# Design review: a minibinder for Sirex odorant binding protein 11

The target was odorant binding protein 11 from Sirex.

Target sequence: MKSFFLICFLCISGTLAARPKAETKEECYKSSGLTADDVKAVKSSSLTPEQQKVLGAYFVCFLKDRGILSDNGHFDIEASKKDIEPEHLEIAQPVLEVCGKDEGSNALETTMKLLMCTKEKSGNVLFETLDLF

Starting binder: QSSLELALEELQNADDEGGAKEAVFIAMLAYIDKNGNADEAEEYVLKKAKTKKAKKSVKKYAKKFKKAFKKIKKKLQ

Backbone model:
């Protein structure tokens, strides 16, 4: 009976608190197949169509796992702000407000629109700031 | 048309402080991405601001941007 309580408590802890970004990243690297070379290609703006697909799968995984993106492609701007460290939020917020409003018809389309907009508005500054890889 | 040029256009047309802040911050980010210097970014954005209202917004919000950006750079070091 005491061991049963401990198991339930650990399960609740895993679901009640946002897990460290490092755990989300590890899971989404595995599920998407995103590699370090793909990340370099993002920063150099030289993505092949296959790399775009892999990058999209990575960020759909990342944003859903963190409660920011719904299955039907709703981007929750307020959830995104809460997931950003306070010292980074003031710089990130204007881009999130501009880029977070243009949703697609599904999770992948919304994610790709958001990534392209963020890259267009901030270049690599936000990708390097927000601990996304 | 570049993101920097679009942000400068939005700055000229901003109706409120929120829109002006967004425009200045995005212009600063776009410049820094290419050139890496926040003081140069402020100088460039100020030069490109065409109205007295836009120049006032640049002075106000570029100062706020640089303060926030310095905190990010300090923490990364």
């Amino acid at each position: 009976m005491k061991s049963f309580f401990l198991i339930c408590f650990l399960c609740i802890s895993g679901t009640l608190a946002a897990r460290p970004k490092a755990e989300t990243k590890e899971e989404c690297y595995k599920s998407s197949g995103l590699t370090a070379d793909d990340v370099k290609a993002v920063k150099s703006s030289s993505l092949t169509p296959e790399q775009q697909k892999v990058l999209g799968a990575y960020f759909v995984c990342f944003l859903k796992d963190r409660g920011i993106l719904s299955d039907n492609g709703h981007f929750d701007i307020e959830a995104s702000k809460k997931d950003i460290e306070p010292e980074h939020l003031e710089i990130a917020q204007p881009v999130l407000e501009v880029c977070g409003k243009d949703e697609g018809s599904n999770a992948l389309e919304t994610t790709m629109k958001l990534l392209m907009c963020t890259k267009e508005k901030s270049g690599n500054v936000l990708f390097e700031t927000l601990d996304l890889f | 048309q570049s993101s920097l040029e679009l942000a400068l256009e939005e700055l000229q047309n901003a109706d409120d402080e929120g829109g002006a802040k967004e425009a200045v911050f995005i212009a600063m980010l776009a410049y820094i991405d290419k050139n890496g210097n926040a003081d140069e970014a402020e100088e460039y954005v100020l030069k490109k601001a065409k109205t007295k209202k836009a120049k006032k917004s640049v002075k106000k919000y570029a100062k706020k941007f640089k303060k926030a950006f310095k905190k990010i750079k300090k923490k990364l070091q």

All structures and binding outcomes here are computer predictions, and none was measured.

## The surface around target I91

Step 1 was E22H/F25N/F65L. Binder E22 lay against target P94, F25 covered target E90, I91 and P94, and F65 rested on I91. The mutant was predicted to bind far less avidly than the baseline, the best design so far, which here was the starting binder. It had no reliable docked position. Losing two aromatic rings around I91 may have mattered, but the swaps could not be judged separately.

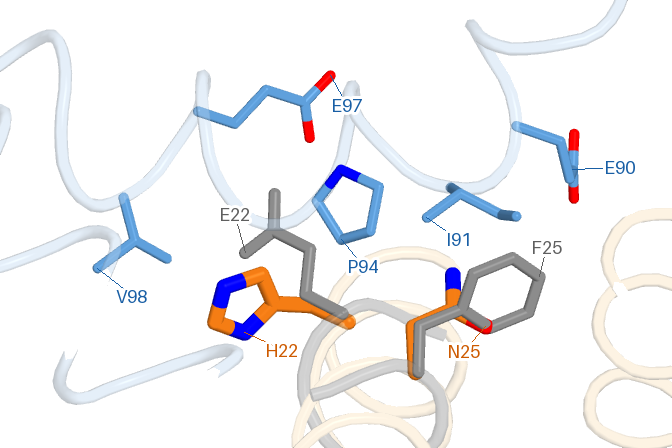
F25N and E22H near target E90, I91, P94, E97 and V98, with old side chains in gray, new ones in orange and target residues in blue. Dashes in these pictures mark polar contacts in a single prediction; some don't hold up in repeat predictions, and the text doesn't count them.

Step 2 made L6R/A68Y/F69L. Binder A68 sat against target E90 and I91, F69 grazed target I91 and V125, and L6 had no lasting contact. All told, the variant was expected to bind far more weakly, and its placement was uncertain. Tyrosine may have been too large for the alanine's space, though either accompanying swap could have contributed.

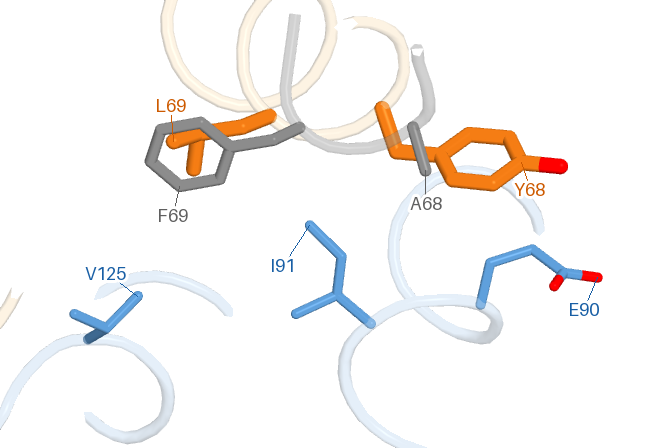
A68Y and F69L beside target E90, I91 and V125.

Step 3, K75E, reversed the charge of a binder lysine that only brushed target E85. The predicted affinity roughly equaled the baseline's, and the swap was not kept. The glutamate lay against target H88 and hydrogen-bonded to it, but also came near the like charge of target E87. The two effects may have canceled.

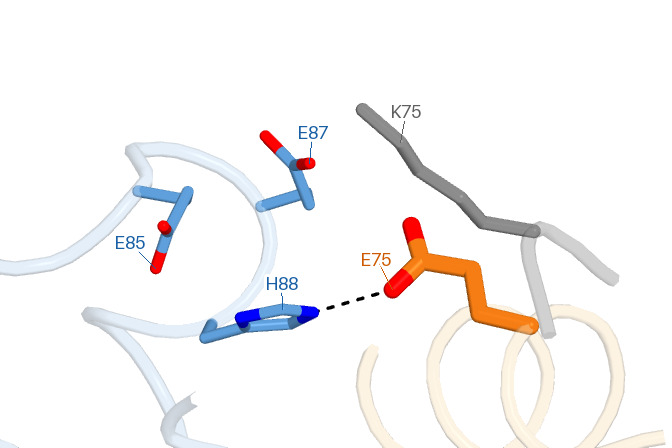
K75E with target E85, E87 and H88.

Step 4 tested F65V, replacing the binder ring that rested on target I91. The mutant was predicted to bind much less avidly than the baseline, with no dependable binding arrangement. This single swap showed that the position mattered. Valine is short and poorly suited to helices, so it may have left I91 uncovered or unsettled the binder's fourth helix.

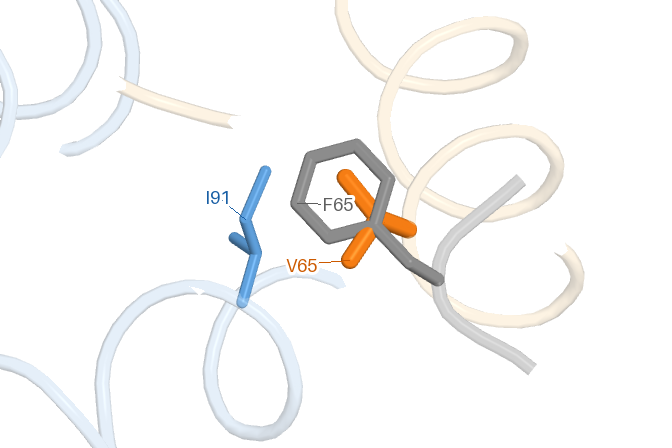
F65V next to target I91.

Step 5 combined F25L/I32T. Binder F25 spanned target E90, I91 and P94, while I32 had no regular partner on the target. Overall, the variant's modeled binding was far weaker, and no convincing complex emerged. Either the altered side chain at 25 or a polar threonine disturbing the binder's own packing could have been responsible.

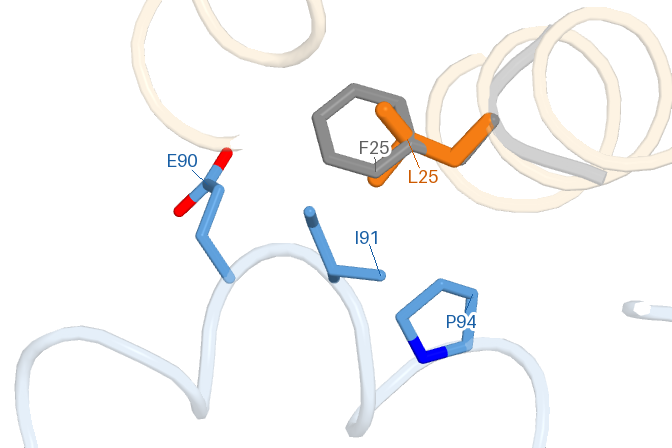
F25L facing target E90, I91 and P94.

## The flanks, from target E85 to E128

Step 6 introduced S3D/I26Y/K75A. Binder S3 hydrogen-bonded to the backbone of target E120 and leaned on E120 and K121. Binder I26 touched target V98 and K121, and K75 skimmed target E85. The computed affinity fell far below the baseline's, and the binder could not be placed with confidence. Aspartate near the acidic E120 and a bulky tyrosine at 26 were both plausible causes.

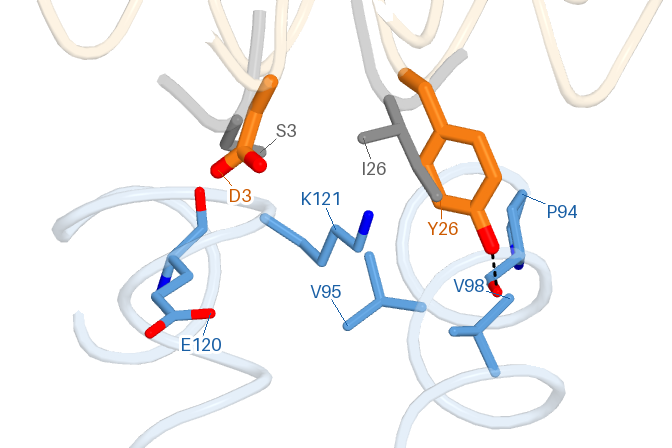
I26Y and S3D among target P94, V95, V98, E120 and K121.

Step 7 was K21Y/I32V. Binder K21 formed a salt bridge with target E90, and I32 made no consistent target contact. The mutant was predicted to bind more avidly than the baseline and took its place. Y21 hydrogen-bonded to the backbone of E90 and lay against target P94, while V32 just reached target V125. Tyrosine offers both a ring to cover proline and a hydroxyl to meet the backbone, which may have outweighed an exposed salt bridge. Its share of the gain was not isolated.

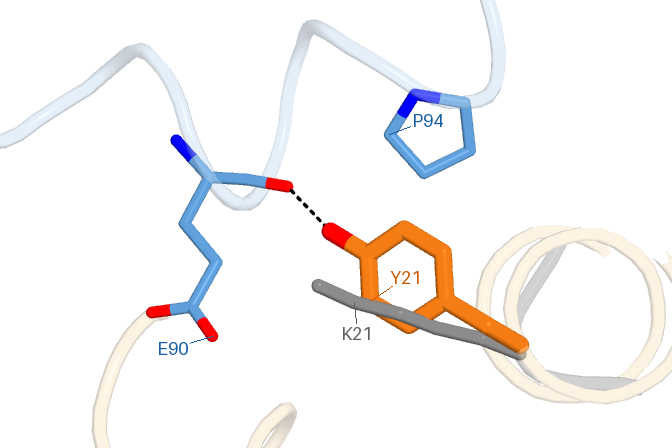
K21Y beside target E90 and P94.

Step 8 tried K64H/F69V/L76E. Binder K64 grazed target E90, F69 now rested on target I91, and L76 lay against target E128. Taken together, the swaps were expected to weaken binding, and they were dropped. H64 still only grazed E90, V69 scarcely reached I91, and E76 had no stable contact. Binder K75 gained contact with target E87, which apparently did not make up for the thinner nonpolar packing and an acid placed toward E128.

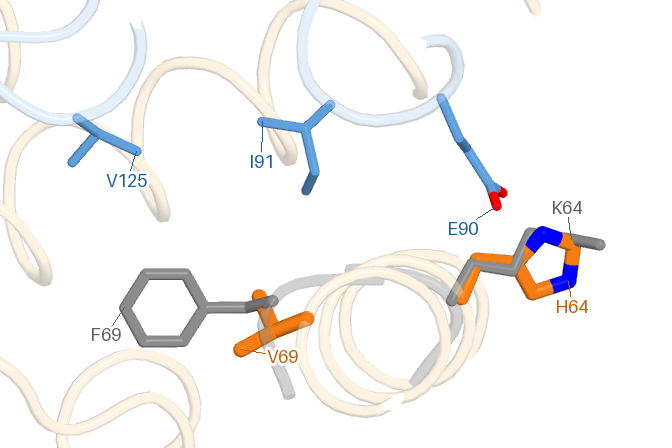
F69V and K64H near target E90, I91 and V125.

Step 9 made F25W/F65M/L76Q. Binder F25 covered target E90, I91 and P94, F65 met I91, and L76 touched target E128. The predicted affinity trailed the baseline's by a wide margin, with no trustworthy docking. Removal of F65 was again a suspect, although tryptophan might also have crowded position 25.

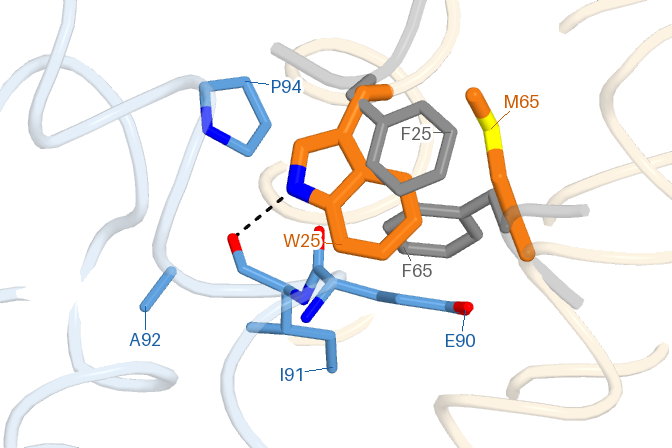
F25W and F65M around target E90, I91, A92 and P94.

Step 10, G18H, added a side chain where the binder had no lasting target contact. The mutant was predicted to bind more avidly than the baseline and was carried forward. H18 hydrogen-bonded to target E97. The likely benefit was a new polar contact at the edge of the interface, though replacing a flexible glycine may also have steadied the second helix.

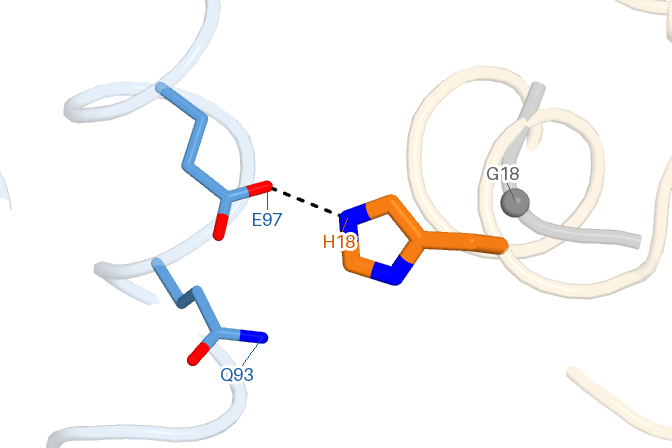
G18H with target Q93 and E97.

Step 11 was K75R. In this baseline, binder K75 formed a salt bridge with target E85 and lay against target H88. On balance, the variant was expected to bind no differently, so lysine stayed. Arginine kept the H88 contact and bridged to target E87 instead, while binder S3 lost its packing against target K121. Trading one acidic partner for another apparently offered little.

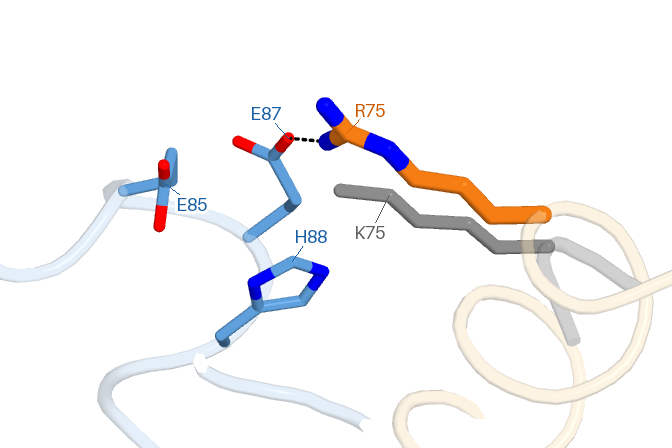
K75R among target E85, E87 and H88.

## Target K121 and the central patch

Step 12, A30F, enlarged a binder alanine that only just reached target K121. The computed affinity about matched the baseline's, and the swap was set aside. The ring merely brushed target E120 and K121, suggesting that there was room for bulk but that this shape found no snug fit.

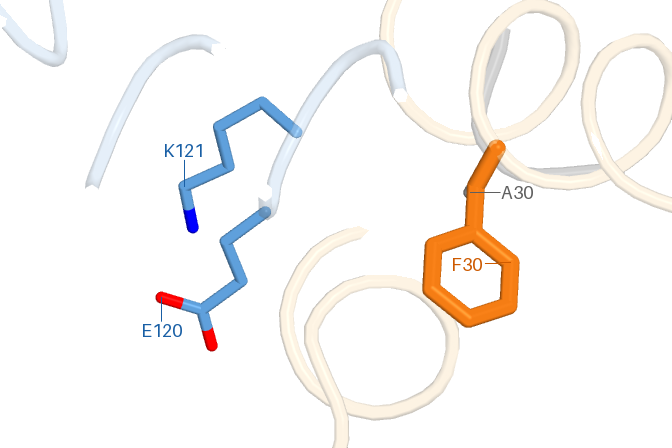
A30F near target E120 and K121.

Step 13 combined F25S/A30L/K64R. Binder F25 covered target E90, I91 and P94, A30 skimmed target K121, and K64 skimmed E90. The mutant was predicted to bind more avidly than the baseline and replaced it. S25 touched only P94, L30 nestled against target K121 and S122, and R64 lay along E90 and formed a salt bridge with it.

Contacts shifted elsewhere too. Binder E22, D33 and A68 gained packing against target V98, V125 and E90, respectively. Binder H18 lost its hydrogen bond to target E97, while S3 and I26 lost packing against target K121 and P94, respectively. The binder may have reseated slightly, with leucine and arginine compensating for the missing ring, but no single swap could be credited. The earlier losses with asparagine, leucine and tryptophan at 25 all involved other swaps, so they had never established a need for phenylalanine.

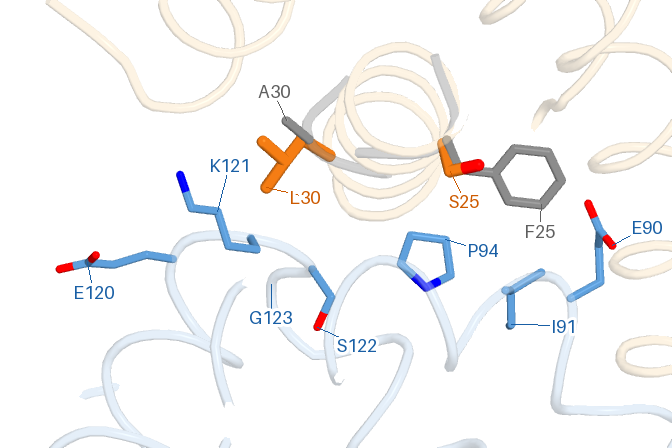
F25S and A30L with target E90, I91, P94, E120, K121, S122 and G123.

Step 14, I72M, changed a binder residue lying against target H88, I91 and T129. All told, the variant's modeled binding was about the same, and isoleucine was retained. Methionine reached the same partners, so this spot appeared to accept either nonpolar shape.

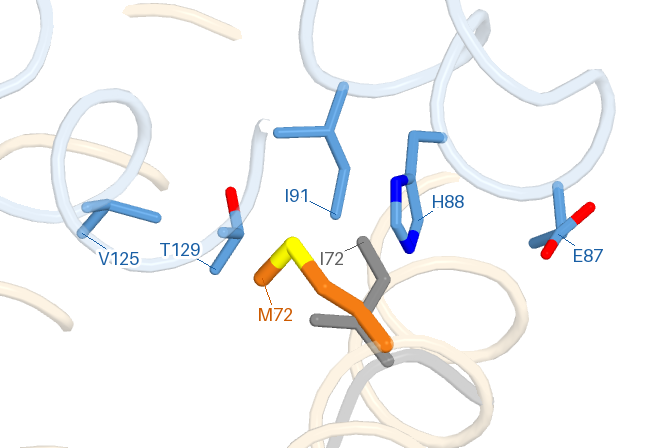
I72M among target E87, H88, I91, V125 and T129.

Step 15, I26V, shortened a binder side chain resting on target K121. The predicted affinity was level with the baseline's, which stayed unchanged. Valine preserved the contact, implying that isoleucine's extra carbon added little.

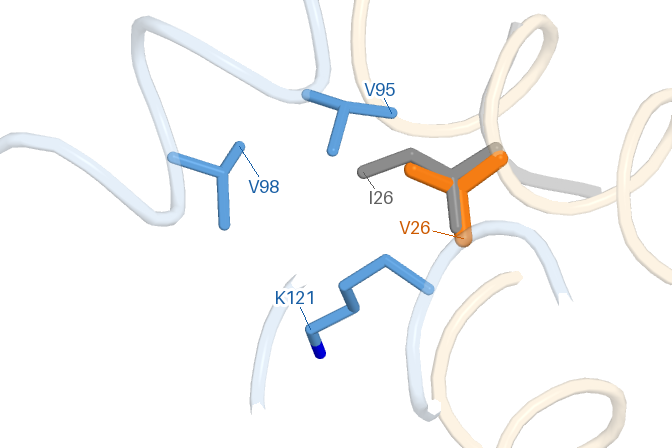
I26V beside target V95, V98 and K121.

Step 16 introduced F65P/K75T/L76I. Binder F65 rested on target I91, K75 now formed a salt bridge with target E87, and L76 brushed target E128. The mutant was expected to bind less avidly than the baseline and was discarded. P65 only grazed target E90, neither T75 nor I76 held a target contact, and binder Y21 lost both its packing and its backbone hydrogen bond with E90. Proline probably distorted the helix as well as giving up I91, although the other swaps may have added to the loss.

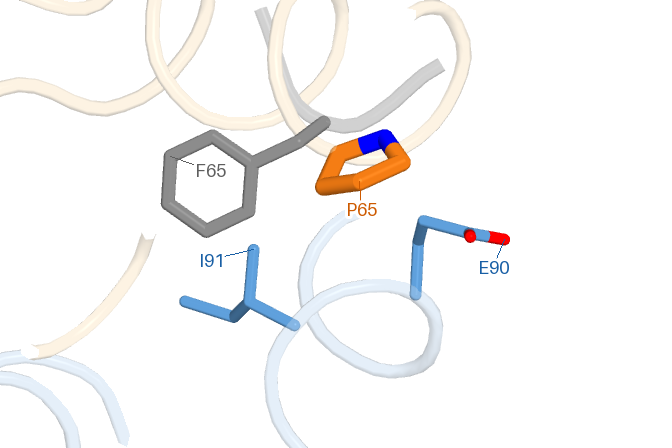
F65P near target E90 and I91.

## The rim at target E97 and E120

Step 17 tried E22W/F69Y. Binder E22 lay on target P94 and V98, close to the like charge of target E97, and F69 lightly touched target V125. Overall, the variant was predicted to bind no differently, and it was not adopted. W22 spread over P94, E97 and V98, and Y69 met target I91. The contacts did not explain why added packing and relief of a charge repulsion brought no gain.

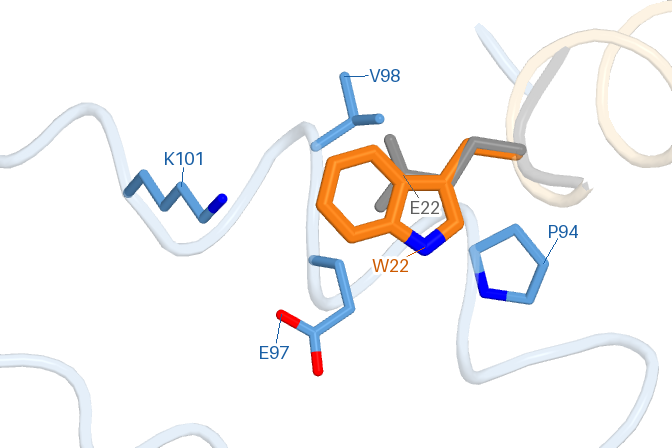
E22W with target P94, E97, V98 and K101.

Step 18, S3Y, replaced the binder serine that hydrogen-bonded to the backbone of target E120. The computed affinity roughly equaled the baseline's, so serine remained. Tyrosine also hydrogen-bonded to E120 and leaned against it, probably exchanging one modest edge interaction for another.

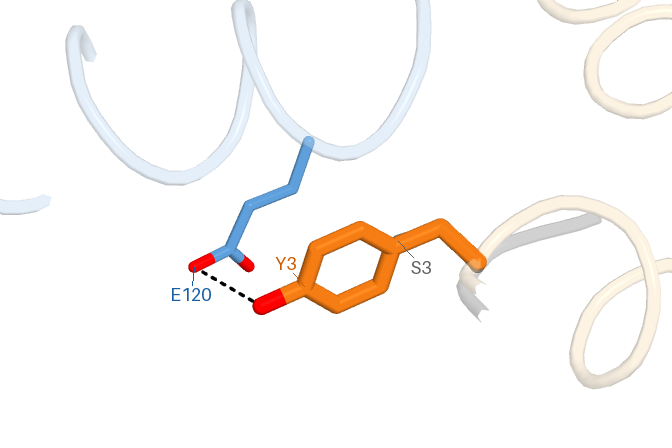
S3Y next to target E120.

Step 19 was L6Q/L76M. Binder L6 skimmed target K121, and L76 skimmed target E128. The mutant was expected to bind much as the baseline did, and neither swap was kept. Q6 and M76 made the same faint contacts, consistent with both positions being peripheral in this design.

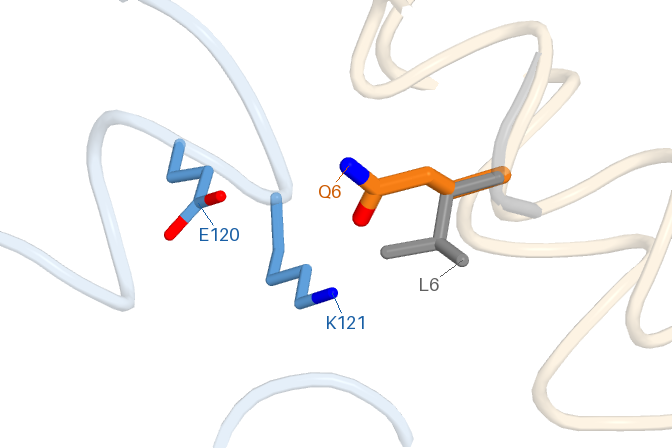
L6Q near target E120 and K121.

## The whole interface

The best design was the one from step 13, carrying G18H/K21Y/F25S/A30L/I32V/K64R. It was predicted to bind far better than the starting binder, with a confidently modeled interface.

Final binder: QSSLELALEELQNADDEHGAYEAVSIAMLLYVDKNGNADEAEEYVLKKAKTKKAKKSVKKYAKRFKKAFKKIKKKLQ

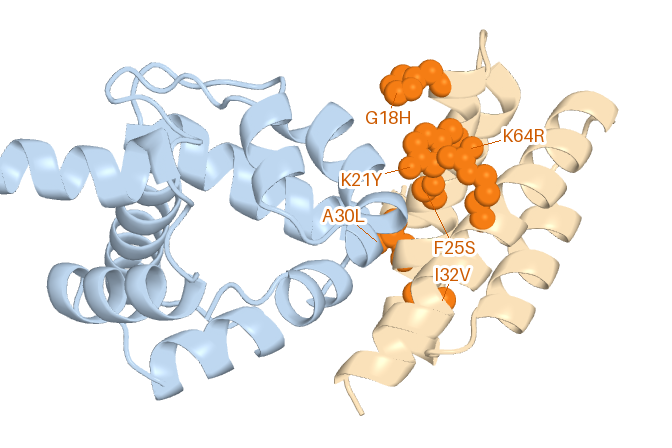
The final complex, with the target in pale blue, the binder in pale orange and side chains that differ from the start as orange spheres.

The predictions favor nonpolar cover for target I91, supplied by binder L29, F65, A68 and I72. Phenylalanine at 65 had the clearest support, since valine alone was very damaging and every variant lacking the ring fared worse. Position 72 accepted isoleucine or methionine. Binder L29 and D33, which met the target stretch from S122 to V125, were never varied.

Around target E90 and P94, the favored design had tyrosine at binder position 21, a small serine at 25 and a positively charged arginine at 64. Near target K121 and S122, it had leucine at 30, with isoleucine or valine serving at 26. The swaps at 21, 25, 30 and 64 arrived in groups and are best carried over with their partners. Histidine at 18 helped on its own, though its hydrogen bond to target E97 did not persist.

At the rim, the predictions tolerated several side chains at binder positions 3, 6, 22, 75 and 76, including either charge at 75, without a gain. They argue mainly against removing F65 or putting proline in its helix. More tentatively, because these swaps came only in combinations, they disfavor tyrosine at 26 or 68, a smaller side chain at 69, and acidic residues at 3 or 76 facing target E120 or E128.